Biochemist: The target is a DUF3168 domain-containing protein from Betaproteobacteria, possibly just one domain of it: MADPLAWEMALTRAEFLRLLPVAVGDAPFRIDGDGIVSNGGPPPWRIRLEDRPPRAFGPVGIPVLAVTLEVDADGAARDAFIARFLLGYQRAGG

The starting binder is a nanobody, numbered sequentially along its chain: QVQLQESGGGLVQAGGSLRLSCAASGSSISGRLVGWYRQAPGKQREFVAISFQTLEYEAGSVKGRFTISRDNAKNTVYLQMNSLEPEDTAVYYCNVNIGYDEYWGQGTQVTVSA

Predicted starting complex, target first:
Amino acid sequence: MADPLAWEMALTRAEFLRLLPVAVGDAPFRIDGDGIVSNGGPPPWRIRLEDRPPRAFGPVGIPVLAVTLEVDADGAARDAFIARFLLGYQRAGG
Amino acid sequence: QVQLQESGGGLVQAGGSLRLSCAASGSSISGRLVGWYRQAPGKQREFVAISFQTLEYEAGSVKGRFTISRDNAKNTVYLQMNSLEPEDTAVYYCNVNIGYDEYWGQGTQVTVSA
């Protein structure tokens, strides 16, 4: 398994899941607790989510979601998946 | 409107280092998907590095040698390029995605001599 990528996003778990199909190009997946697993490939991938305390922004809290992504690919295929995945969240999230 | 200006390219010997900068104007890059791509003569444009929110990711071909970073206060994206090889010779372009729009700089030439 290639090295995992881990980062935080300013969105709720529900919003992350709503946008996920677009981010993975409508590839099928299943949700298993805190984990999300692709239903095959190419490439196979796995995501784990962790809700974190909200970040203060004036009188409101900004949601914080920790995301870990594993992509079972290397080289150009890995790069392409990651770039498309991130672009999906940028475009959908505004 | 949104404009991107790259700088920091040039001629360097193999093993050397360069730091590319991409200054954005017309919109904030904070939290935006930003990246670096490169194109050598006769080749297709190649992904180099991307940053989104707290994530920084470099392509496998440059991992360990190149590092993307940003300074949101200066509205600028950087690419630190170490241990440069002749194969890194290309025009380097910065890219910023804002909503549904994609913006590119004009590019900066990087030439690595043996």
């Amino acid at each position: 398994m290639a090295d995992p990528l881990a980062w935080e996003m300013a969105l709720t778990r529900a919003e992350f899941l709503r946008l996920l199909p677009v981010a993975v190009g409508d590839a099928p997946f299943r949700i298993d607790g805190d984990g999300i697993v692709s239903n095959g490939g190419p490439p196979p991938w796995r995501i784990r989510l962790e809700d974190r305390p909200p970040r203060a922004f004036g009188p409101v809290g900004i949601p914080v979601l920790a995301v870990t992504l594993e992509v079972d690919a290397d080289g150009a295929a890995r790069d392409a998946f990651i770039a498309r995945f991130l672009l999906g969240y940028q475009r959908a999230g505004g | 409107q949104v404009q991107l200006q790259e700088s920091g390219g040039g001629l360097v010997q193999a093993g050397g280092s360069l730091r590319l900068s991409c200054a954005a104007s017309g919109s904030s890059i904070s939290g935006r998907l930003v990246g670096w791509y490169r194109q050598a003569p006769g080749k297709q444009r190649e992904f180099v590095a991307i940053s989104f929110q707290t994530l920084e990711y470099e392509a496998g071909s440059v991992k360990g040698r190149f590092t993307i970073s940003r300074d949101n206060a200066k509205n600028t994206v950087y690419l630190q390029m170490n241990s440069l090889e002749p194969e890194d010779t290309a025009v380097y372009y910065c890219n910023v995605n804002i909503g549904y729009d994609e913006y590119w700089g004009q590019g900066t030439q990087v030439t690595v001599s043996a």

Where does it sit?

Structural biologist: Against the target's helical stretch from Arg78 to Arg91 and a strand running from Leu5 toward Ala10. CDR2 reaches both, while CDR1 and CDR3 gather around target Gln90. Structures and binding outcomes here all come from computation, not measurement.

Biochemist: The first step is Gln53→Leu in the binder's CDR2. The glutamine lies against target Met9 and hydrogen-bonds to the Ala10 backbone.

Structural biologist: Predicted binding is weaker than for the starting design, our baseline, with no reliable placement. Leucine's side chain cannot hydrogen-bond, which may be the cost.

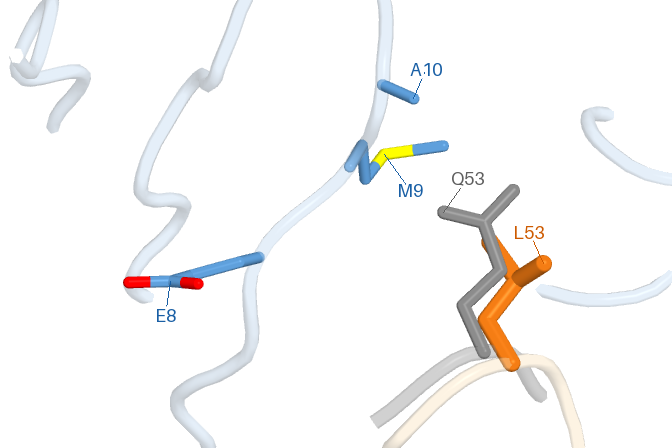
Gln53→Leu beside target Glu8, Met9 and Ala10, with the old side chain gray, the new one orange and target residues blue. In every panel, a dashed line is a polar contact in that particular model; the text counts only contacts that most of the models share.

Biochemist: What about Ala59→Ile in CDR2, with Ile98→Val and Gly99→Lys in CDR3? Ala59 grazes target Asp79, the others graze Gln90, and Gly99 also brushes Arg91.

Structural biologist: Computed binding goes down. The pose is uncertain, and such faint contacts identify no culprit.

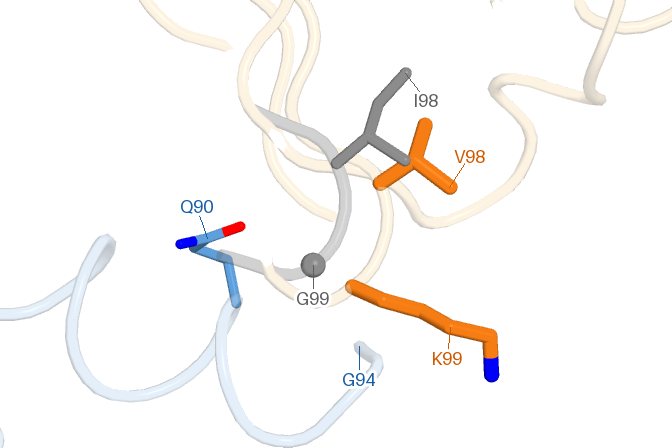
Gly99→Lys and Ile98→Val near target Gln90 and Gly94.

Biochemist: And Leu55→Phe in CDR2, where leucine nestles against target Trp7 and Leu86?

Structural biologist: That is predicted to diminish binding sharply, leaving no dependable pose. Both residues are hydrophobic, so shape is the likely problem.

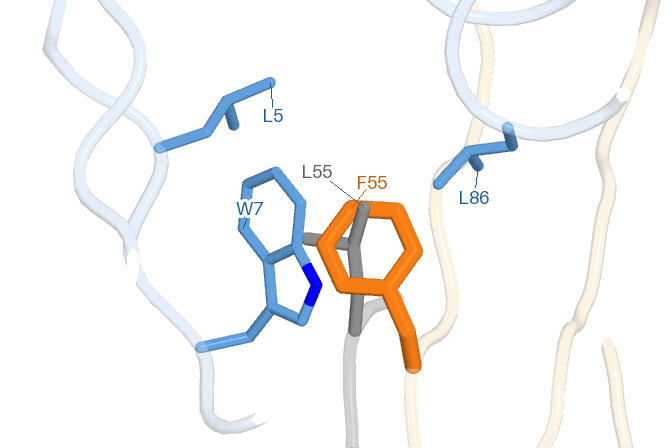
Leu55→Phe with target Leu5, Trp7 and Leu86.

Biochemist: Phe52→Leu replaces a CDR2 ring resting on target Leu86, Tyr89 and Gln90.

Structural biologist: This is a poorer predicted binder, with an unresolved position. Leucine probably covers that surface less well than a broad ring.

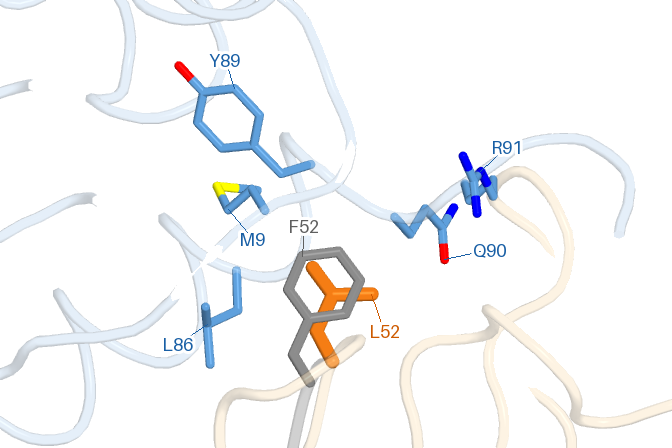
Phe52→Leu with target Met9, Leu86, Tyr89 and Gln90.

Biochemist: In CDR1, Gly31 only brushes target Gln90. What does Gly31→Tyr do?

Structural biologist: Predicted binding is weaker, so the starting design remains the baseline. No trustworthy pose shows why, though a large, rigid ring may fit badly.

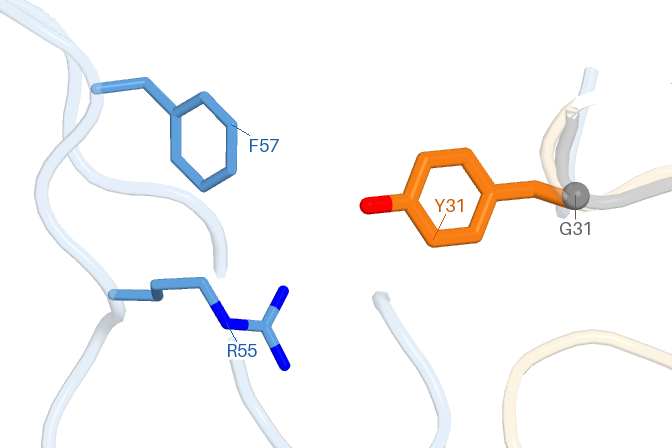
Gly31→Tyr near target Arg55 and Phe57.

Biochemist: Now Phe52→Tyr, Gln53→His and Tyr100→Gln together. The first two have the contacts we discussed, and CDR3's Tyr100 leans on target Arg91.

Structural biologist: Computed binding goes up, and all three enter the baseline. Tyr52 keeps the ring's contacts, adds target Met9, and hydrogen-bonds to the backbone of Gln90 and Gly94. His53 stays on Met9 but bonds to the Gly94 backbone instead of Ala10, while Gln100 bonds to the Arg91 backbone. Pairing with these target backbone groups plausibly helps, though the credit cannot be divided here.

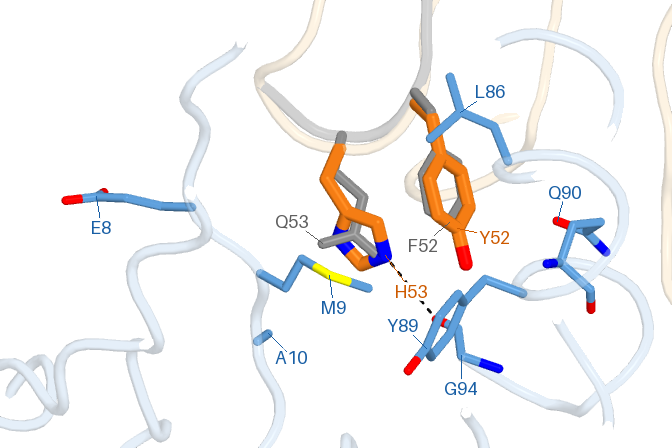
Phe52→Tyr and Gln53→His with target Met9, Ala10, Gln90 and Gly94.

Biochemist: Take Tyr52→Ala with Tyr57→Lys. Tyr52 makes those new bonds, and CDR2's Tyr57 lies on target Leu5, Asp79 and Ile82, hydrogen-bonding to Asp79.

Structural biologist: The pair is a far poorer predicted binder, with no convincing placement. Removing both rings probably strips away too much packing, even if lysine could pair with the aspartate.

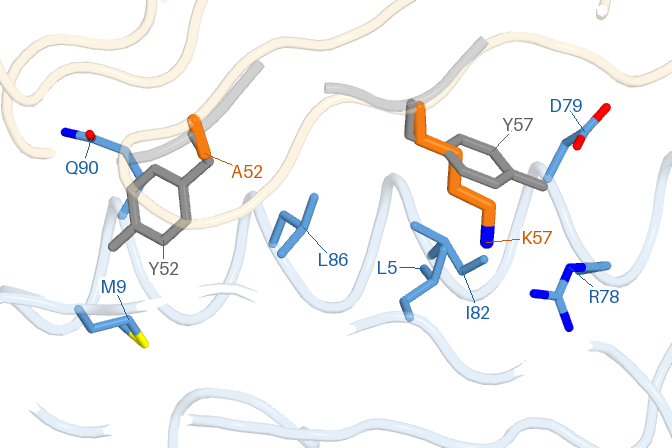
Tyr52→Ala and Tyr57→Lys, overlaid on the earlier pose, with target Asp79, Ile82, Leu86 and Gln90.

Biochemist: Next come Arg32→Ser, Leu55→His and Tyr57→Trp. CDR1's Arg32 skims target Gln90, Leu55 meets Trp7 and Leu86, and Tyr57 bonds to Asp79.

Structural biologist: Predicted binding is much weaker, and the pose is unreliable. Polar histidine may suit that greasy patch poorly, and tryptophan lacks tyrosine's hydroxyl, but neither is isolated.

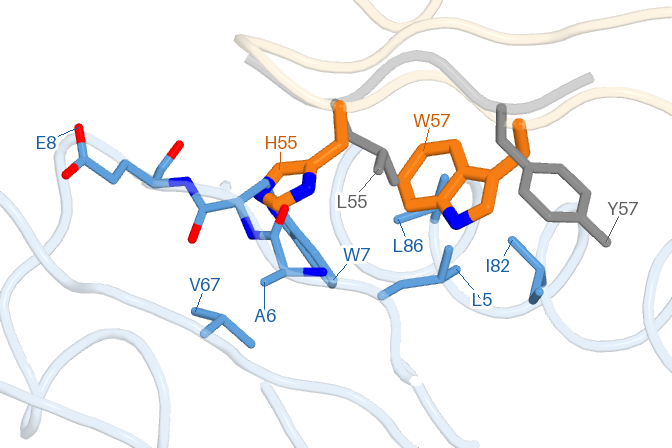
Tyr57→Trp and Leu55→His, overlaid on the earlier pose, with target Leu5, Trp7, Ile82 and Leu86.

Biochemist: How about Ile50→Phe, Tyr57→Leu and Gln100→Tyr? CDR2's Ile50 rests on target Ala83, while the others bond to Asp79 and the Arg91 backbone, respectively.

Structural biologist: Computed binding goes down steeply, without a credible pose. Leucine cannot keep the Asp79 bond, and phenylalanine might crowd the helix.

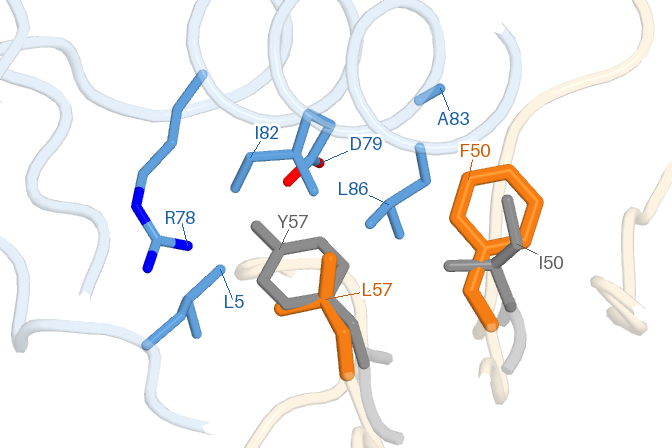
Tyr57→Leu and Ile50→Phe with target Asp79, Ile82, Ala83 and Leu86.

Biochemist: Suppose Leu55→Phe, against target Trp7 and Leu86, comes with Ile98→Thr, at the fringe of Gln90.

Structural biologist: They are predicted to diminish binding greatly, and the placement is uncertain. Phe55 did likewise alone, making it the likelier cause.

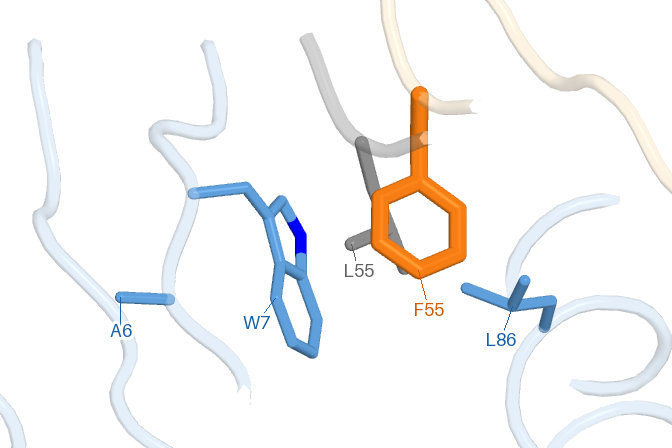
Leu55→Phe with target Ala6, Trp7 and Leu86.

Biochemist: And Leu55→Phe with Gly31→His and His53→Arg? Leu55 has the same partners, Gly31 skims target Gln90, and His53 contacts Met9 and the Gly94 backbone.

Structural biologist: This is a much poorer predicted binder, with no settled pose. Phe55 could account for that, so we learn little about the other two.

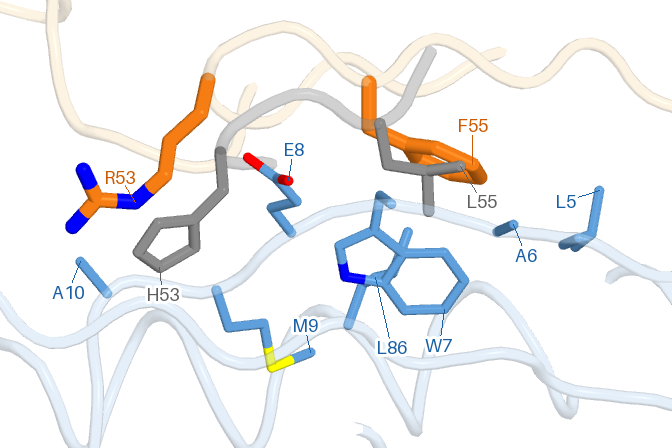
Leu55→Phe and His53→Arg with target Trp7, Met9, Ala10 and Leu86.

Biochemist: Then Thr54→Arg with Gly99→Ser. CDR2's Thr54 hydrogen-bonds to the target's Glu8 backbone, and Gly99 lightly touches Gln90 and Arg91.

Structural biologist: Predicted binding is far weaker, and no reliable pose emerges. Losing threonine's hydroxyl may matter, as may losing glycine's flexibility.

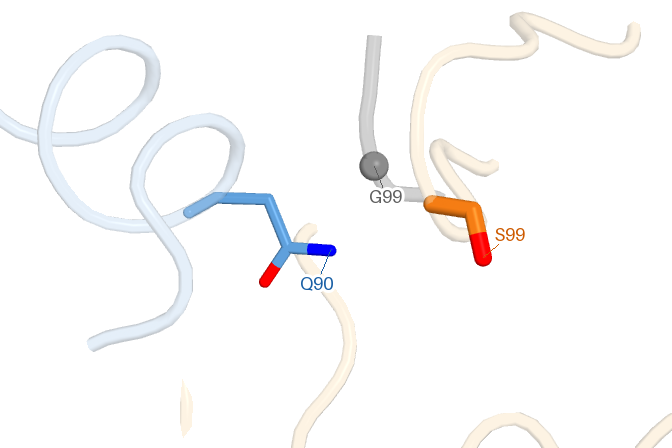
Gly99→Ser beside target Gln90.

Biochemist: What of Tyr52→Leu with Asn97→Arg? Tyr52 spans target Met9 and the helix, while CDR3's Asn97 lies on Leu87 and Gln90, bonding to Gln90 through its own backbone.

Structural biologist: Computed binding goes down markedly, with the pose in doubt. Leucine lacks both ring and hydroxyl, and a long arginine may add crowding.

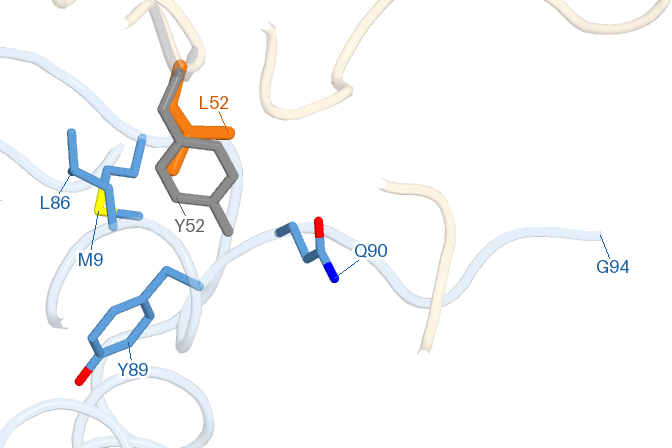
Tyr52→Leu with target Met9, Leu86, Tyr89, Gln90 and Gly94.

Biochemist: Consider Arg32→Lys and Ile50→Val, at residues that graze target Gln90 and rest on Ala83, respectively.

Structural biologist: These are predicted to boost binding, and both join the baseline. Lys32 still skims Gln90, while Val50 gives up Ala83 and just brushes Leu86. The contacts don't explain the gain.

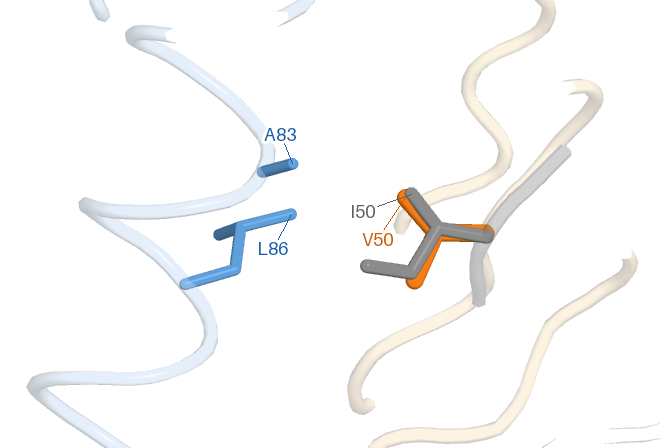
Ile50→Val with target Ala83 and Leu86.

Biochemist: Now Tyr52→Phe, Glu56→Asn and Glu102→Thr. Tyr52 bonds to the target's Gln90 and Gly94 backbone, CDR2's Glu56 has no lasting contact, and CDR3's Glu102 grazes Arg91.

Structural biologist: The variant is a poorer predicted binder. Phe52 keeps the packing but loses those bonds, and Asn56 still has no steady partner. Thr102 gains a hydrogen bond to target Arg91, and Asn97's backbone gains one to Gln90, apparently without compensating. I suspect the missing hydroxyl, though two negative charges also disappear.

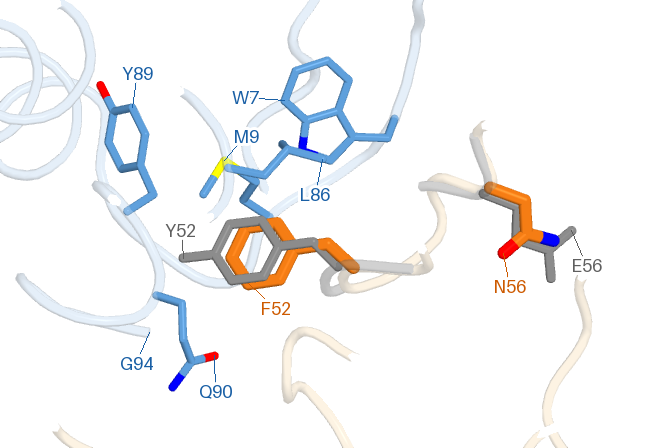
Tyr52→Phe and Glu56→Asn with target Trp7, Met9, Gln90 and Gly94.

Biochemist: What happens with Gly31→Leu alone, where glycine hardly meets target Gln90?

Structural biologist: Predicted binding is stronger, making this the new baseline. Leu31 settles on target Ala10. His53 now also lies against Ala10 and bonds to its backbone, while Thr54 gains a backbone-to-backbone hydrogen bond with Glu8. A moderate aliphatic side chain seems to fit where tyrosine did not, perhaps steadying CDR2 along the strand.

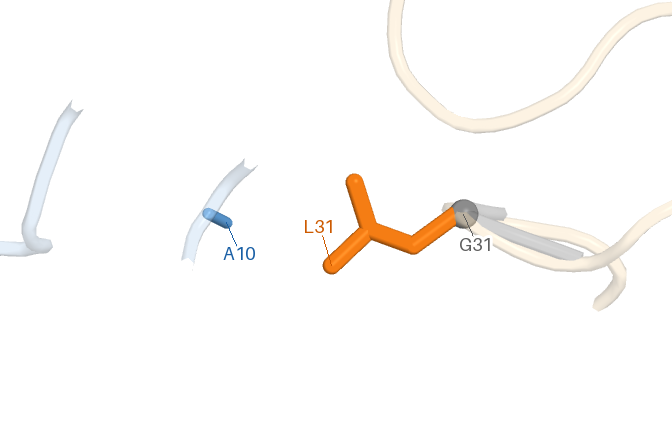
Gly31→Leu beside target Ala10.

Biochemist: And Tyr52→His with Leu55→Val? Both original residues touch target Leu86, with Tyr52 also reaching Met9, Tyr89, Gln90 and Gly94, and Leu55 reaching Trp7.

Structural biologist: Computed binding goes down heavily, and the placement is unclear. Both replacements are shorter and may leave gaps around Leu86.

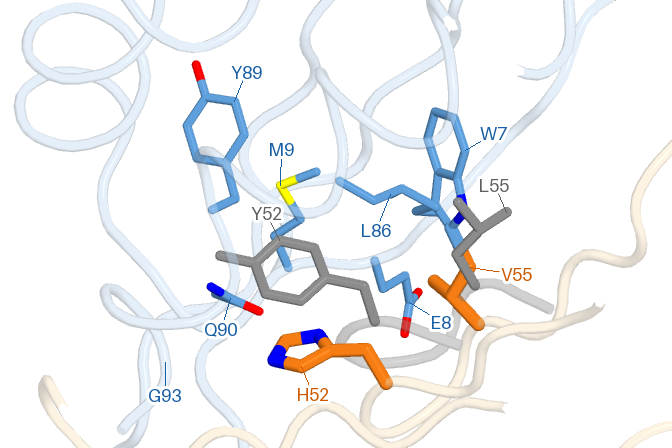
Tyr52→His and Leu55→Val with target Trp7, Met9, Leu86 and Tyr89.

Biochemist: What about Thr54→Arg by itself? Threonine now lies against target Glu8, bonding to its backbone through both side chain and main chain.

Structural biologist: It is predicted to diminish binding. Arg54 keeps the packing and main-chain bond and adds a salt bridge with Glu8. However, it loses the hydroxyl's bond and approaches the target's positively charged Arg55, which together probably outweigh the bridge.

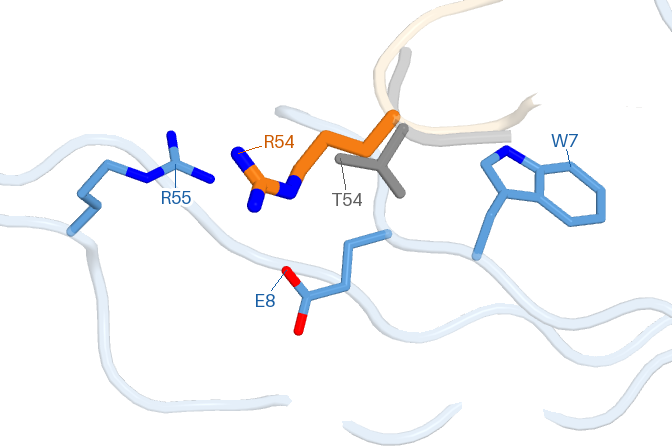
Thr54→Arg with target Trp7, Glu8 and Arg55.

Biochemist: Take Tyr52→Gly with Gly99→Leu. Tyr52 bridges the target's strand and helix, while Gly99 brushes Gln90 and Arg91.

Structural biologist: Predicted binding is much weaker, with no believable pose. Glycine removes all of tyrosine's side-chain contacts, a likely cause, though Leu99 may contribute.

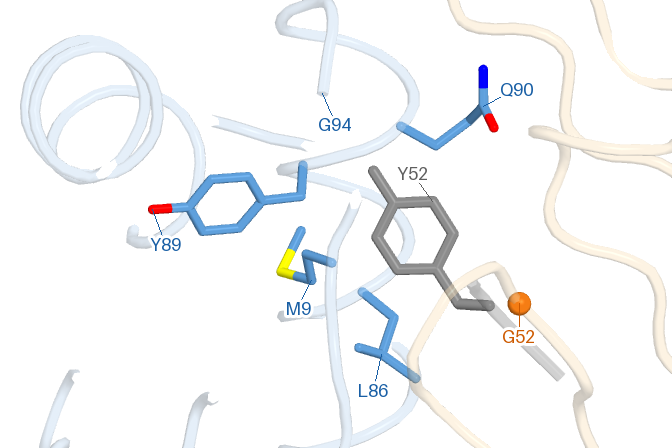
Tyr52→Gly, overlaid on the earlier pose, with target Met9, Leu86, Tyr89, Gln90 and Gly94.

Biochemist: Which design comes out best?

Structural biologist: The one carrying Gly31→Leu, Arg32→Lys, Ile50→Val, Phe52→Tyr, Gln53→His and Tyr100→Gln. It is a far better predicted binder than the start, with a confidently modelled interface: QVQLQESGGGLVQAGGSLRLSCAASGSSISLKLVGWYRQAPGKQREFVAVSYHTLEYEAGSVKGRFTISRDNAKNTVYLQMNSLEPEDTAVYYCNVNIGQDEYWGQGTQVTVSA

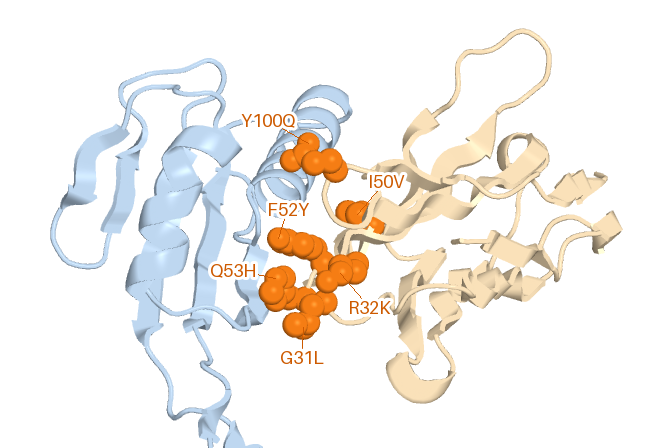
The final complex, target pale blue and binder pale orange, with side chains that differ from the start as orange spheres.

Biochemist: So what does this target want?

Structural biologist: The predictions favor hydrophobic packing around its Leu86, bordered by hydrogen bonds to its backbone. The binder's CDR2 carries most of this. Tyr52 supplies a ring and hydroxyl, Leu55 an aliphatic fit against target Trp7, and Tyr57 a ring that also bonds to Asp79. Polar His53 and Thr54 follow the target backbone at Ala10, Gly94 and Glu8.

Around that core, the predictions favor binder Leu31 on target Ala10. The best design also holds the helix through Leu33, Phe47, Gly60, Asn97 and Gln100, although their individual worth is untested.

They argue against phenylalanine at binder position 55, tyrosine at 31, leucine at 53, arginine at 54 and smaller residues at 52. Replacing Tyr57 also looks risky, though that evidence comes only from combined substitutions.